# Tuning a minibinder against a MarR family regulator

The target is a DNA-binding MarR family transcriptional regulator from Burkholderiaceae, and the binder is a three-helix protein of 63 residues.

Target sequence: MIKTMEKRRTPLAKQAGSTKTGAPPSRVSYVVGQLDRLLKRSLIDVLGEFGLTLPQFTALSVISASGAMTNAKLAERSFITPQSANEVVKTMEANGWVGRVGHPTHGRLIHLFLTDEGRRVLRECDSAIDALEASMLDGVTEIPVDTLRKVLQRCVSNLRG

Starting design: SITPNNMLPVMPSIRETLRENPDVLAPEETREILRLIEEAEAALAGDDPEGAEIFRRIERILQ

Predicted structure:
């Protein structure tokens, strides 16, 4: 159980604007929250340049990792409802990114796969996301990027239990 | 527009679906598809053009 903690800093107003030594740093959790919101907004903008929504990108990535899967399995691995997965797939099929094999109407016998166009779009999105990450990390010299990754992964692990 | 690159990964997906849904096909249809999947996987791994023909037979049973 995580308790909500009150701020431990003294209530000195002078500390709020200091850029010099001695000012207490902001909580790490606040900075992570800011970064998450900004990164998510930037990710949505990047995907939008390719005509993708975040759910569509997630679906393409999940299908690509397995090579193929049913609509039910896509919903399960994407943590969305079967109805939502069906809606996402219909749009991606209409755009030519996903194809289907199996029975035309017997849903449990319908298998999804990426078309060549779907793979191409996914690769371009991945490249753009790599560029976004590089931009986010520009000028980060205080620690190696691999160290930053390990620290953040540890924090995630600590909160999962 | 299924291609050889897409045919191979579809086989495990079909196999898993039949395992998880044992009543979705008649038992003899399930046995035939599982046999055909093994043959198709072997043919596609060897770049045997027969793999595409075997896959079309699997599709027909699923329809």
């Amino acid at each position: 159980m995580i308790k909500t903690m009150e701020k431990r800093r003294t209530p000195l107003a002078k500390q709020a604007g200091s850029t010099k030594t001695g000012a207490p740093p902001s909580r790490v959790s606040y900075v992570v929250g800011q970064l998450d919101r900004l990164l998510k907004r930037s990710l949505i903008d990047v995907l939008g340049e390719f005509g993708l929504t975040l759910p569509q990108f997630t679906a393409l990535s999940v299908i690509s990792a397995s090579g193929a899967m049913t609509n039910a399995k896509l919903a399960e691995r994407s943590f969305i409802t079967p109805q939502s997965a069906n809606e996402v797939v219909k749009t991606m099929e209409a755009n030519g990114w996903v194809g289907r094999v199996g029975h035309p109407t017997h849903g449990r016998l319908i298998h999804l796969f990426l078309t060549d166009e779907g793979r191409r779009v996914l690769r371009e999105c991945d490249s753009a996301i790599d560029a976004l990450e590089a931009s986010m990390l520009d000028g980060v010299t205080e620690i190696p990027v691999d160290t930053l990754r390990k620290v953040l992964q540890r924090c995630v692990s600590n909160l999962r239990g | 527009s299924i291609t050889p690159n897409n045919m191979l990964p579809v086989m495990p997906s079909i196999r898993e679906t039949l395992r998880e849904n044992p009543d979705v096909l008649a038992p003899e249809e399930t046995r035939e598809i599982l046999r055909l999947i093994e043959e198709a996987e072997a043919a596609l791994a060897g770049d045997d053009p027969e793999g595409a023909e075997i896959f079309r037979r699997i599709e027909r049973i699923l329809q």

Every structure and every effect on binding described here comes from computation, not from experiment.

The binder's first helix supplies most of the starting interface. N6 rests on target F113 and hydrogen-bonds to target R119 and the backbone of target L114. P9, V10, S13 and I14 cover target G67, A68 and H111, while E16 and E20 form salt bridges with target K73. The following loop reaches target R108 and L109, and the third helix lies against target V101 and G102.

Each variant is built on the template, meaning the best design so far. Residues belong to the binder unless marked as the target's.

## 1. I2F, P9N, V10M

I2 lies against target V101 and F113, P9 against target G67, and V10 against target A68. With these swaps, the binder is predicted to hold the target far less firmly. No reliable pose emerges, though the larger side chains at 2 and 10 may crowd the interface.

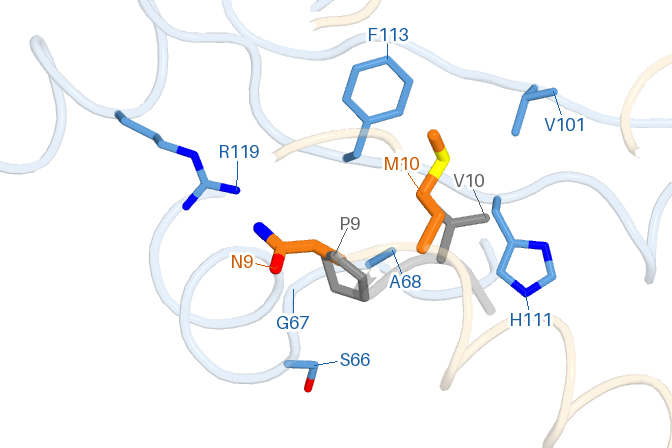
V10M and P9N near target G67, A68 and F113, with old side chains gray, new ones orange and target residues blue. These views use one predicted model apiece and draw its polar contacts as dashes; only those that persist from model to model count as bonds in the text.

## 2. N6P, I14M, T17I

N6 bonds to target L114 and R119, I14 rests on target H111, and T17 grazes target T70, R108 and H111. Bearing these swaps, the binder is expected to bind far less strongly. Its placement is uncertain. Proline lacks asparagine's hydrogen-bonding amide, one plausible cost among the three changes.

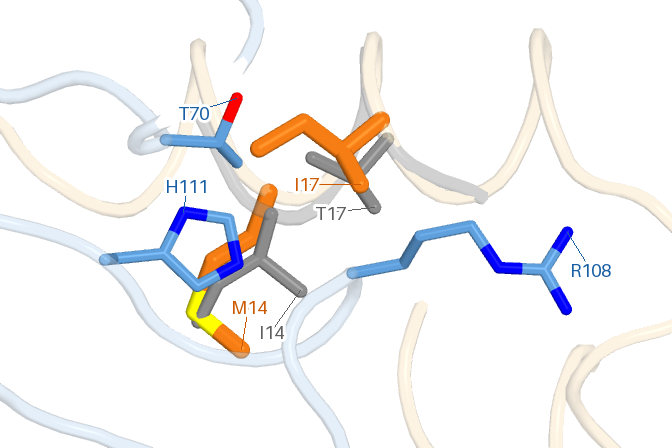
T17I and I14M overlaid on the template's pose, near target T70, R108 and H111.

## 3. N21G, F55M, L62F

N21 hydrogen-bonds to target R108, while F55 and L62 meet target V101 and G102 respectively. In the model, this set seems to hurt binding. There is no dependable pose to inspect, but glycine leaves no side chain for target R108, which may contribute.

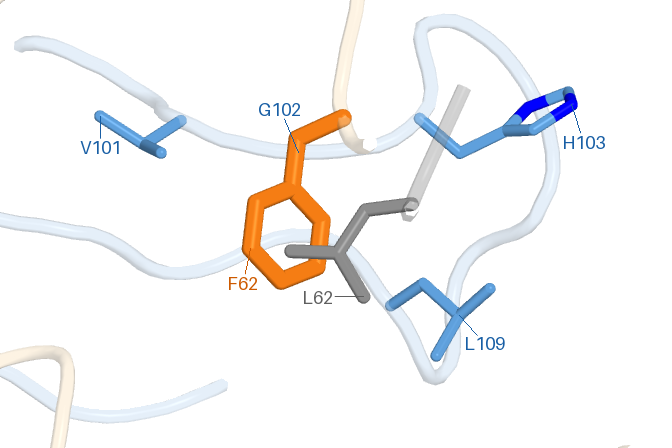
L62F overlaid on the template's pose, near target V101, G102, H103 and L109.

## 4. N21H, E59Q

N21 bonds to target R108 from a loop, and E59 sits on target V101 from the third helix. In this variant, predicted binding is stronger than in the template, and both swaps carry forward.

H21 packs against target R108, while Q59 only brushes target V101 and G102. V10, V24 and Q63 gain contact with target H111, H106 and P104 respectively, though Q63 loses a backbone hydrogen bond to target H103. A histidine ring may suit arginine's flat guanidinium group, and removing a charge beside a valine may also help.

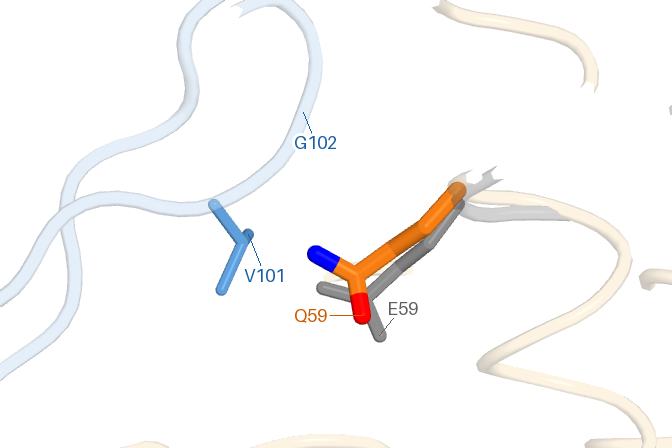
E59Q beside target V101 and G102.

## 5. N6F, S13R, I14V

N6 contacts target F113, L114 and R119. S13 nestles against target A68 and hydrogen-bonds to target H111, which I14 also touches. The swaps are expected to weaken binding greatly. No clear pose results, but phenylalanine cannot replace the amide's bonds, and arginine may be too long for serine's space.

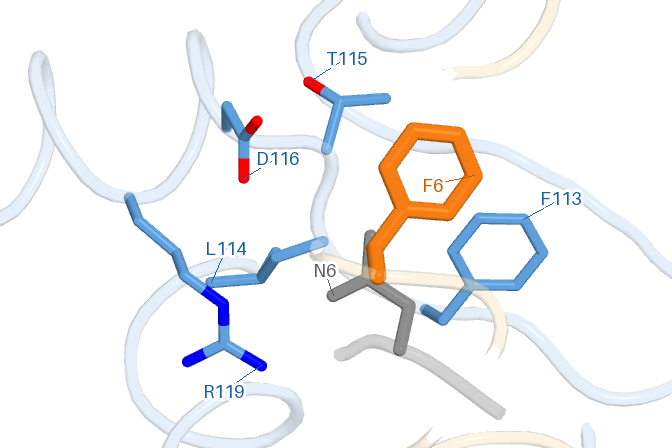
N6F near target F113, L114, D116 and R119.

## 6. V10F, F55L

V10 sits among target A68, V101 and H111, and F55 leans on target V101. Computed affinity goes sharply down. The binder cannot be placed reliably, so an oversized ring at 10 and reduced packing at 55 both remain possible causes.

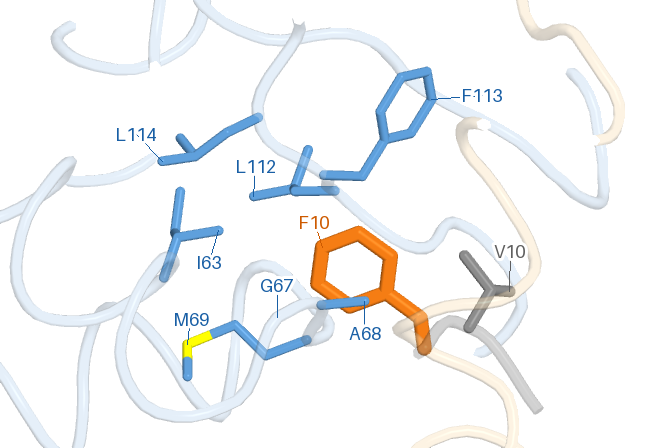
V10F overlaid on the template's pose, near target A68, M69 and F113.

## 7. T17S, H21W

T17 lightly touches target T70, R108, L109 and H111, and H21 rests on target R108. With this pair, the modelled binder holds the target less firmly.

S17 gains a hydrogen bond to the backbone of target R108, and W21 keeps the packing on that residue. However, N6 loses its bond to target L114, I2 leaves target V101, and V10 trades target A68 for target F113. A local gain may be unsettling the other end of the helix.

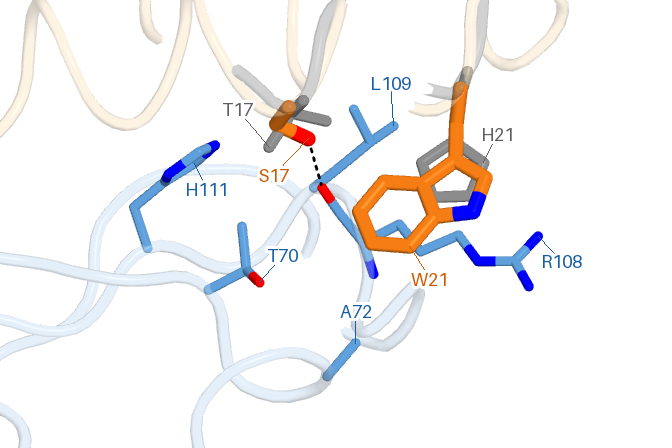
T17S and H21W near target T70, R108, L109 and H111.

## 8. N6H, P9S, S13F

N6 bonds to target L114 and R119, P9 meets target G67, and S13 bonds to target H111. Carrying these swaps, the binder is predicted to bind much less strongly. Its position is unresolved. Phenylalanine at 13 adds bulk and removes a hydroxyl, and histidine may not reproduce asparagine's bonding geometry.

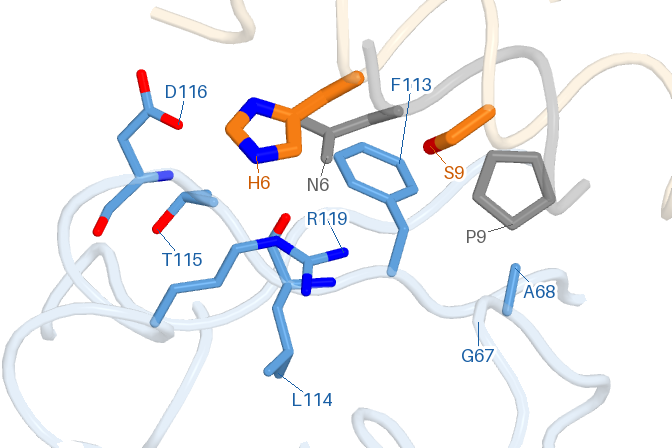
N6H and P9S near target G67, F113, L114 and R119.

## 9. S13D, L25I

S13 fits against target A68 and H111, while L25 skims target L109. By computation, the pair seems to hurt binding badly. No trustworthy pose is available, but confining a carboxylate where a neutral hydroxyl sat could be costly.

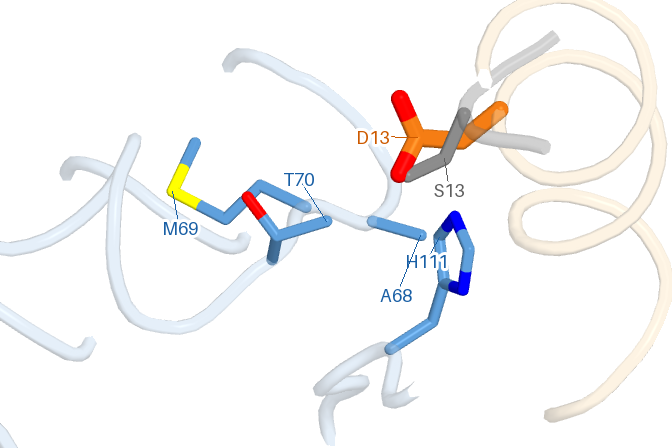
S13D beside target A68, M69, T70 and H111.

## 10. S13Q, F55M, L62M

S13 bonds to target H111, and F55 and L62 cover target V101 and G102. Here the predicted association is far weaker than the template's, with no settled pose. Glutamine can still hydrogen-bond, so its length may be the trouble, although the methionines could also be responsible.

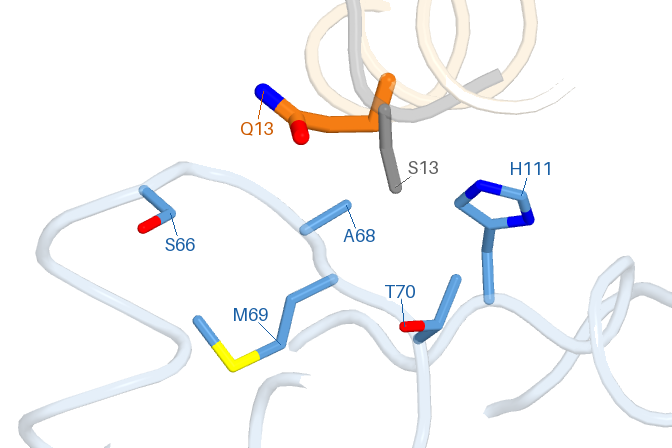
S13Q beside target A68, T70 and H111.

## 11. I2V, E20F

I2 contacts target V101 and F113, and E20 pairs with target K73. These swaps are expected to weaken binding.

The shorter V2 scarcely reaches its partners, and F20 finds no lasting contact. V10 and Q59 gain contacts, but N6 loses its bond to target L114, and S13 and V24 lose some packing. The missing salt bridge and thinner hydrophobic cover probably outweigh the gains.

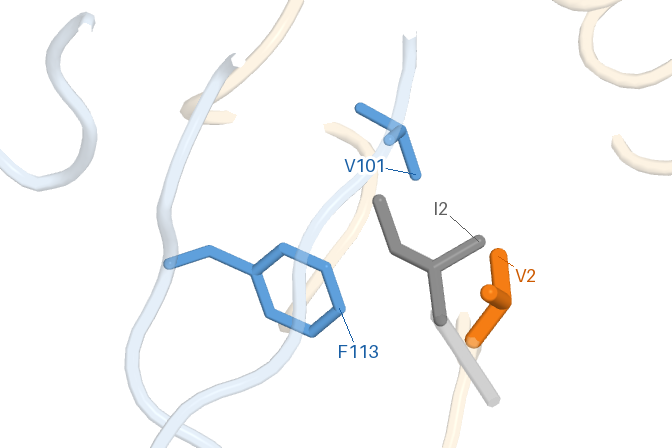
I2V beside target V101 and F113.

## 12. S13I, L25I

S13 touches target A68 and H111, and L25 lies at the edge of target L109. Predicted affinity drops steeply, and no reliable pose is found. All five replacements for S13 so far are larger and accompany large losses, which suggests a tight space. None is tested alone, however, and L25I appears in two of those variants.

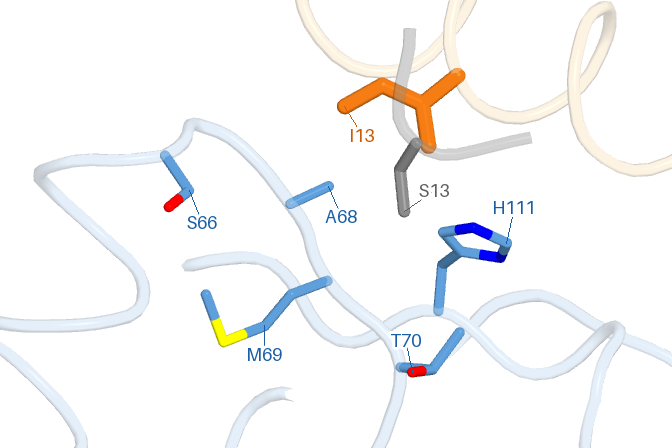
S13I beside target A68, M69, T70 and H111.

## 13. P9A, L34S

P9 rests on target G67, while L34, in the second helix, has no stable contact with the target. With these swaps, the binder is predicted to hold the target more firmly, and this variant becomes the template.

A9 still meets target G67, and V10 gains target F113. I2, S13 and V24 lose packing on target V101, H111 and H106 respectively, so contacts alone do not explain the gain. Alanine may make a more regular helix while staying small, but its effect cannot be separated from that of L34S.

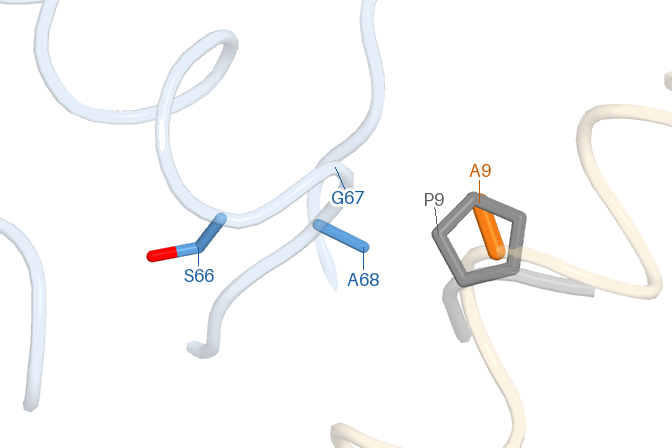
P9A beside target S66, G67 and A68.

## 14. I2M, M7L, R57E

I2 now rests only on target F113, and neither M7 nor R57 steadily touches the target. Bearing these swaps, the binder is computed to bind less strongly.

M2 reaches target V101 and F113, and Q59 engages target G102. Target H111 gains packing from S13 and loses it from V10. These mostly added contacts leave the decline unexplained, though the charge reversal at 57 could act indirectly.

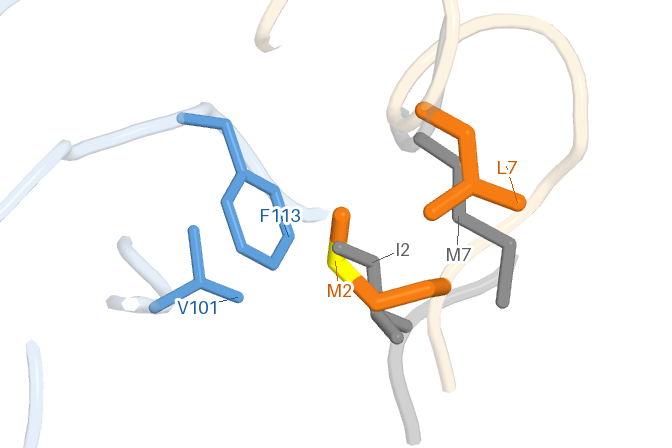
I2M and M7L, with target V101 and F113.

## 15. I2M, P12A, Q63S

I2 sits on target F113, P12 has no steady partner on the target, and Q63 grazes target G102 and H103. In this variant, modelled binding is stronger than in the template, and all three swaps are kept.

M2 spans target V101 and F113, while A12 and S63 add no contacts. Methionine's reach may help, as may removing another proline from the first helix. Since I2M also appears in variant 14, it does not guarantee a gain.

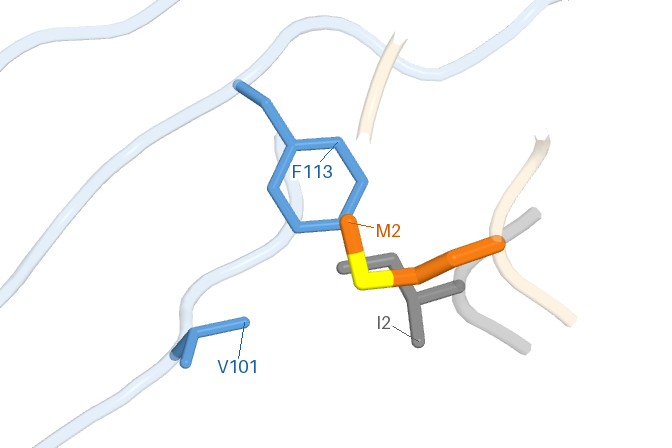
I2M beside target V101 and F113.

## 16. I33T, G46D

Both residues lie in the second helix without lasting target contacts. Predicted affinity stays about flat, and the template is retained. Neither new side chain engages the target, which probably explains the indifference.

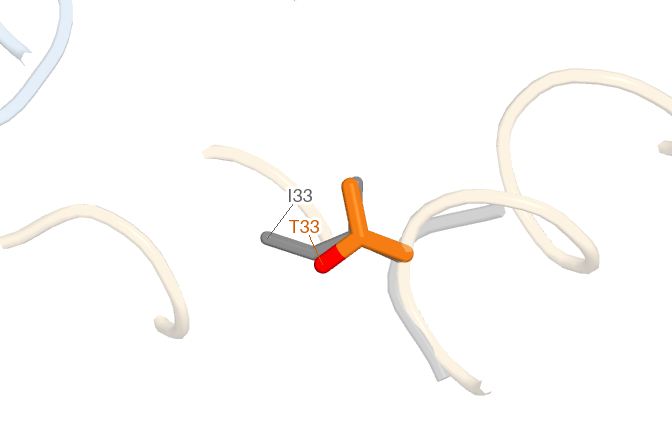
I33T, with no target residue near enough to draw.

## 17. E16K, F55Y

E16 forms a salt bridge with target K73, and F55 packs against target V101. The pair is expected to weaken binding severely. The pose is uncertain, but lysine would turn an attraction to target K73 into repulsion, with target R77 also nearby. Tyrosine's added hydroxyl may carry its own cost.

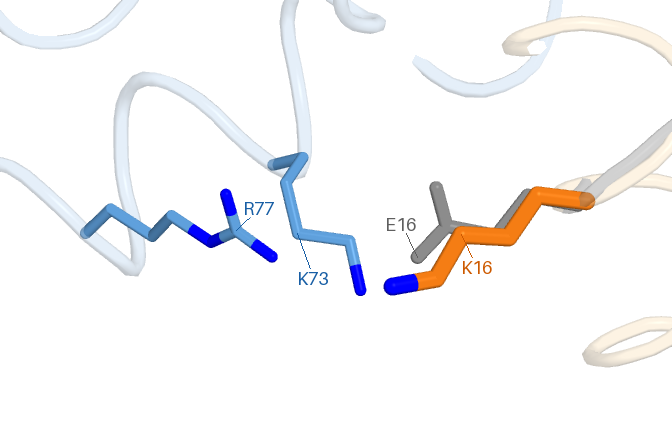
E16K overlaid on the template's pose, near target K73 and R77.

## 18. M7L, E50A

Neither M7 in the first helix nor E50 in the third consistently touches the target. With these swaps, the binder is predicted to hold on about as firmly, so the template stands. The new side chains also stay off the target. Q59 gains packing and a backbone hydrogen bond at target G102 while M2 loses target V101, changes that may cancel.

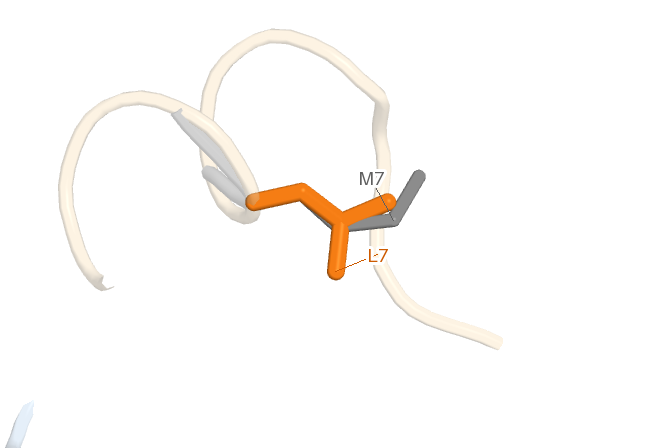
M7L, with no target residue within drawing range.

## 19. M7L, D48S

Like M7, the loop residue D48 has no steady target contact. With this pair, computed binding strength is essentially unchanged, and neither swap is kept. L7 and S48 make no lasting contacts, and the same shifts at Q59 and M2 recur, suggesting that they follow from the shared M7L.

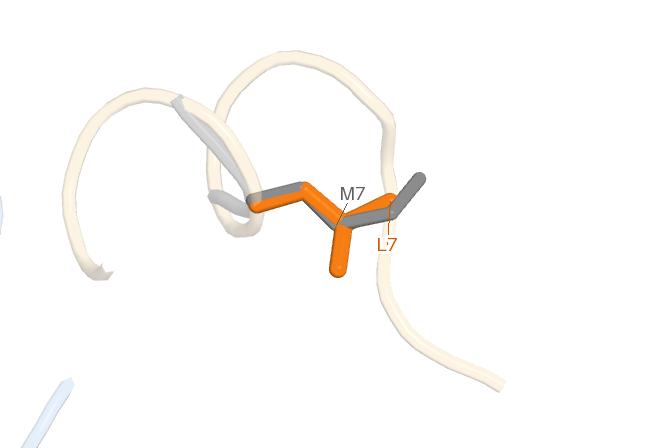
M7L in close-up, with no target residue near enough to show.

## The final design and what the target wants

The best design is variant 15, which differs from the start by I2M, P9A, P12A, N21H, L34S, E59Q and Q63S. It is predicted to bind far better than the starting design, and its interface is modelled with confidence.

Final sequence: SMTPNNMLAVMASIRETLREHPDVLAPEETREISRLIEEAEAALAGDDPEGAEIFRRIQRILS

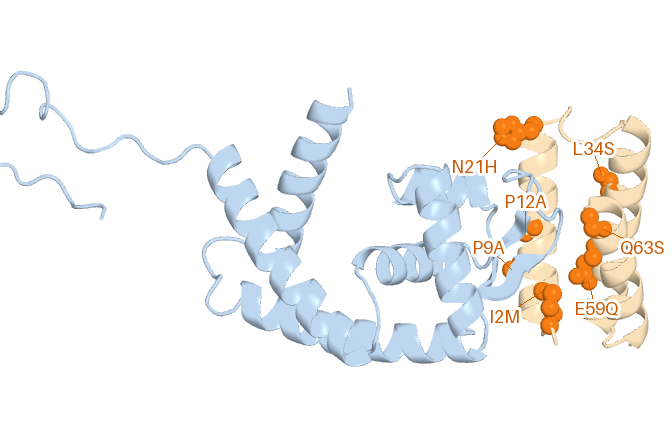
The final complex, with the target pale blue, the binder pale orange and side chains that differ from the start as orange spheres.

Because every variant combines swaps, preferences at single positions are inferences. Along the first helix, the predictions favor asparagine at 6 to bond with target L114 and R119, a small serine at 13 to bond with target H111, and acidic residues at 16 and 20 facing target K73. Between them they favor modest nonpolar side chains: alanine at 9, valine at 10 and isoleucine at 14.

Around that helix, they favor hydrophobic cover of target V101 and F113 by M2, with F55 and a neutral Q59 also on target V101 and L62 on target G102. In the loop, histidine at 21 suits target R108, while V24 and L25 cover target L109.

The changes to avoid are extra bulk at 10 or 13, loss of the amide at 6, and removal or reversal of the negative charges at 16 and 20. Replacing F55 also calls for caution, since every variant that does so is predicted to bind less well.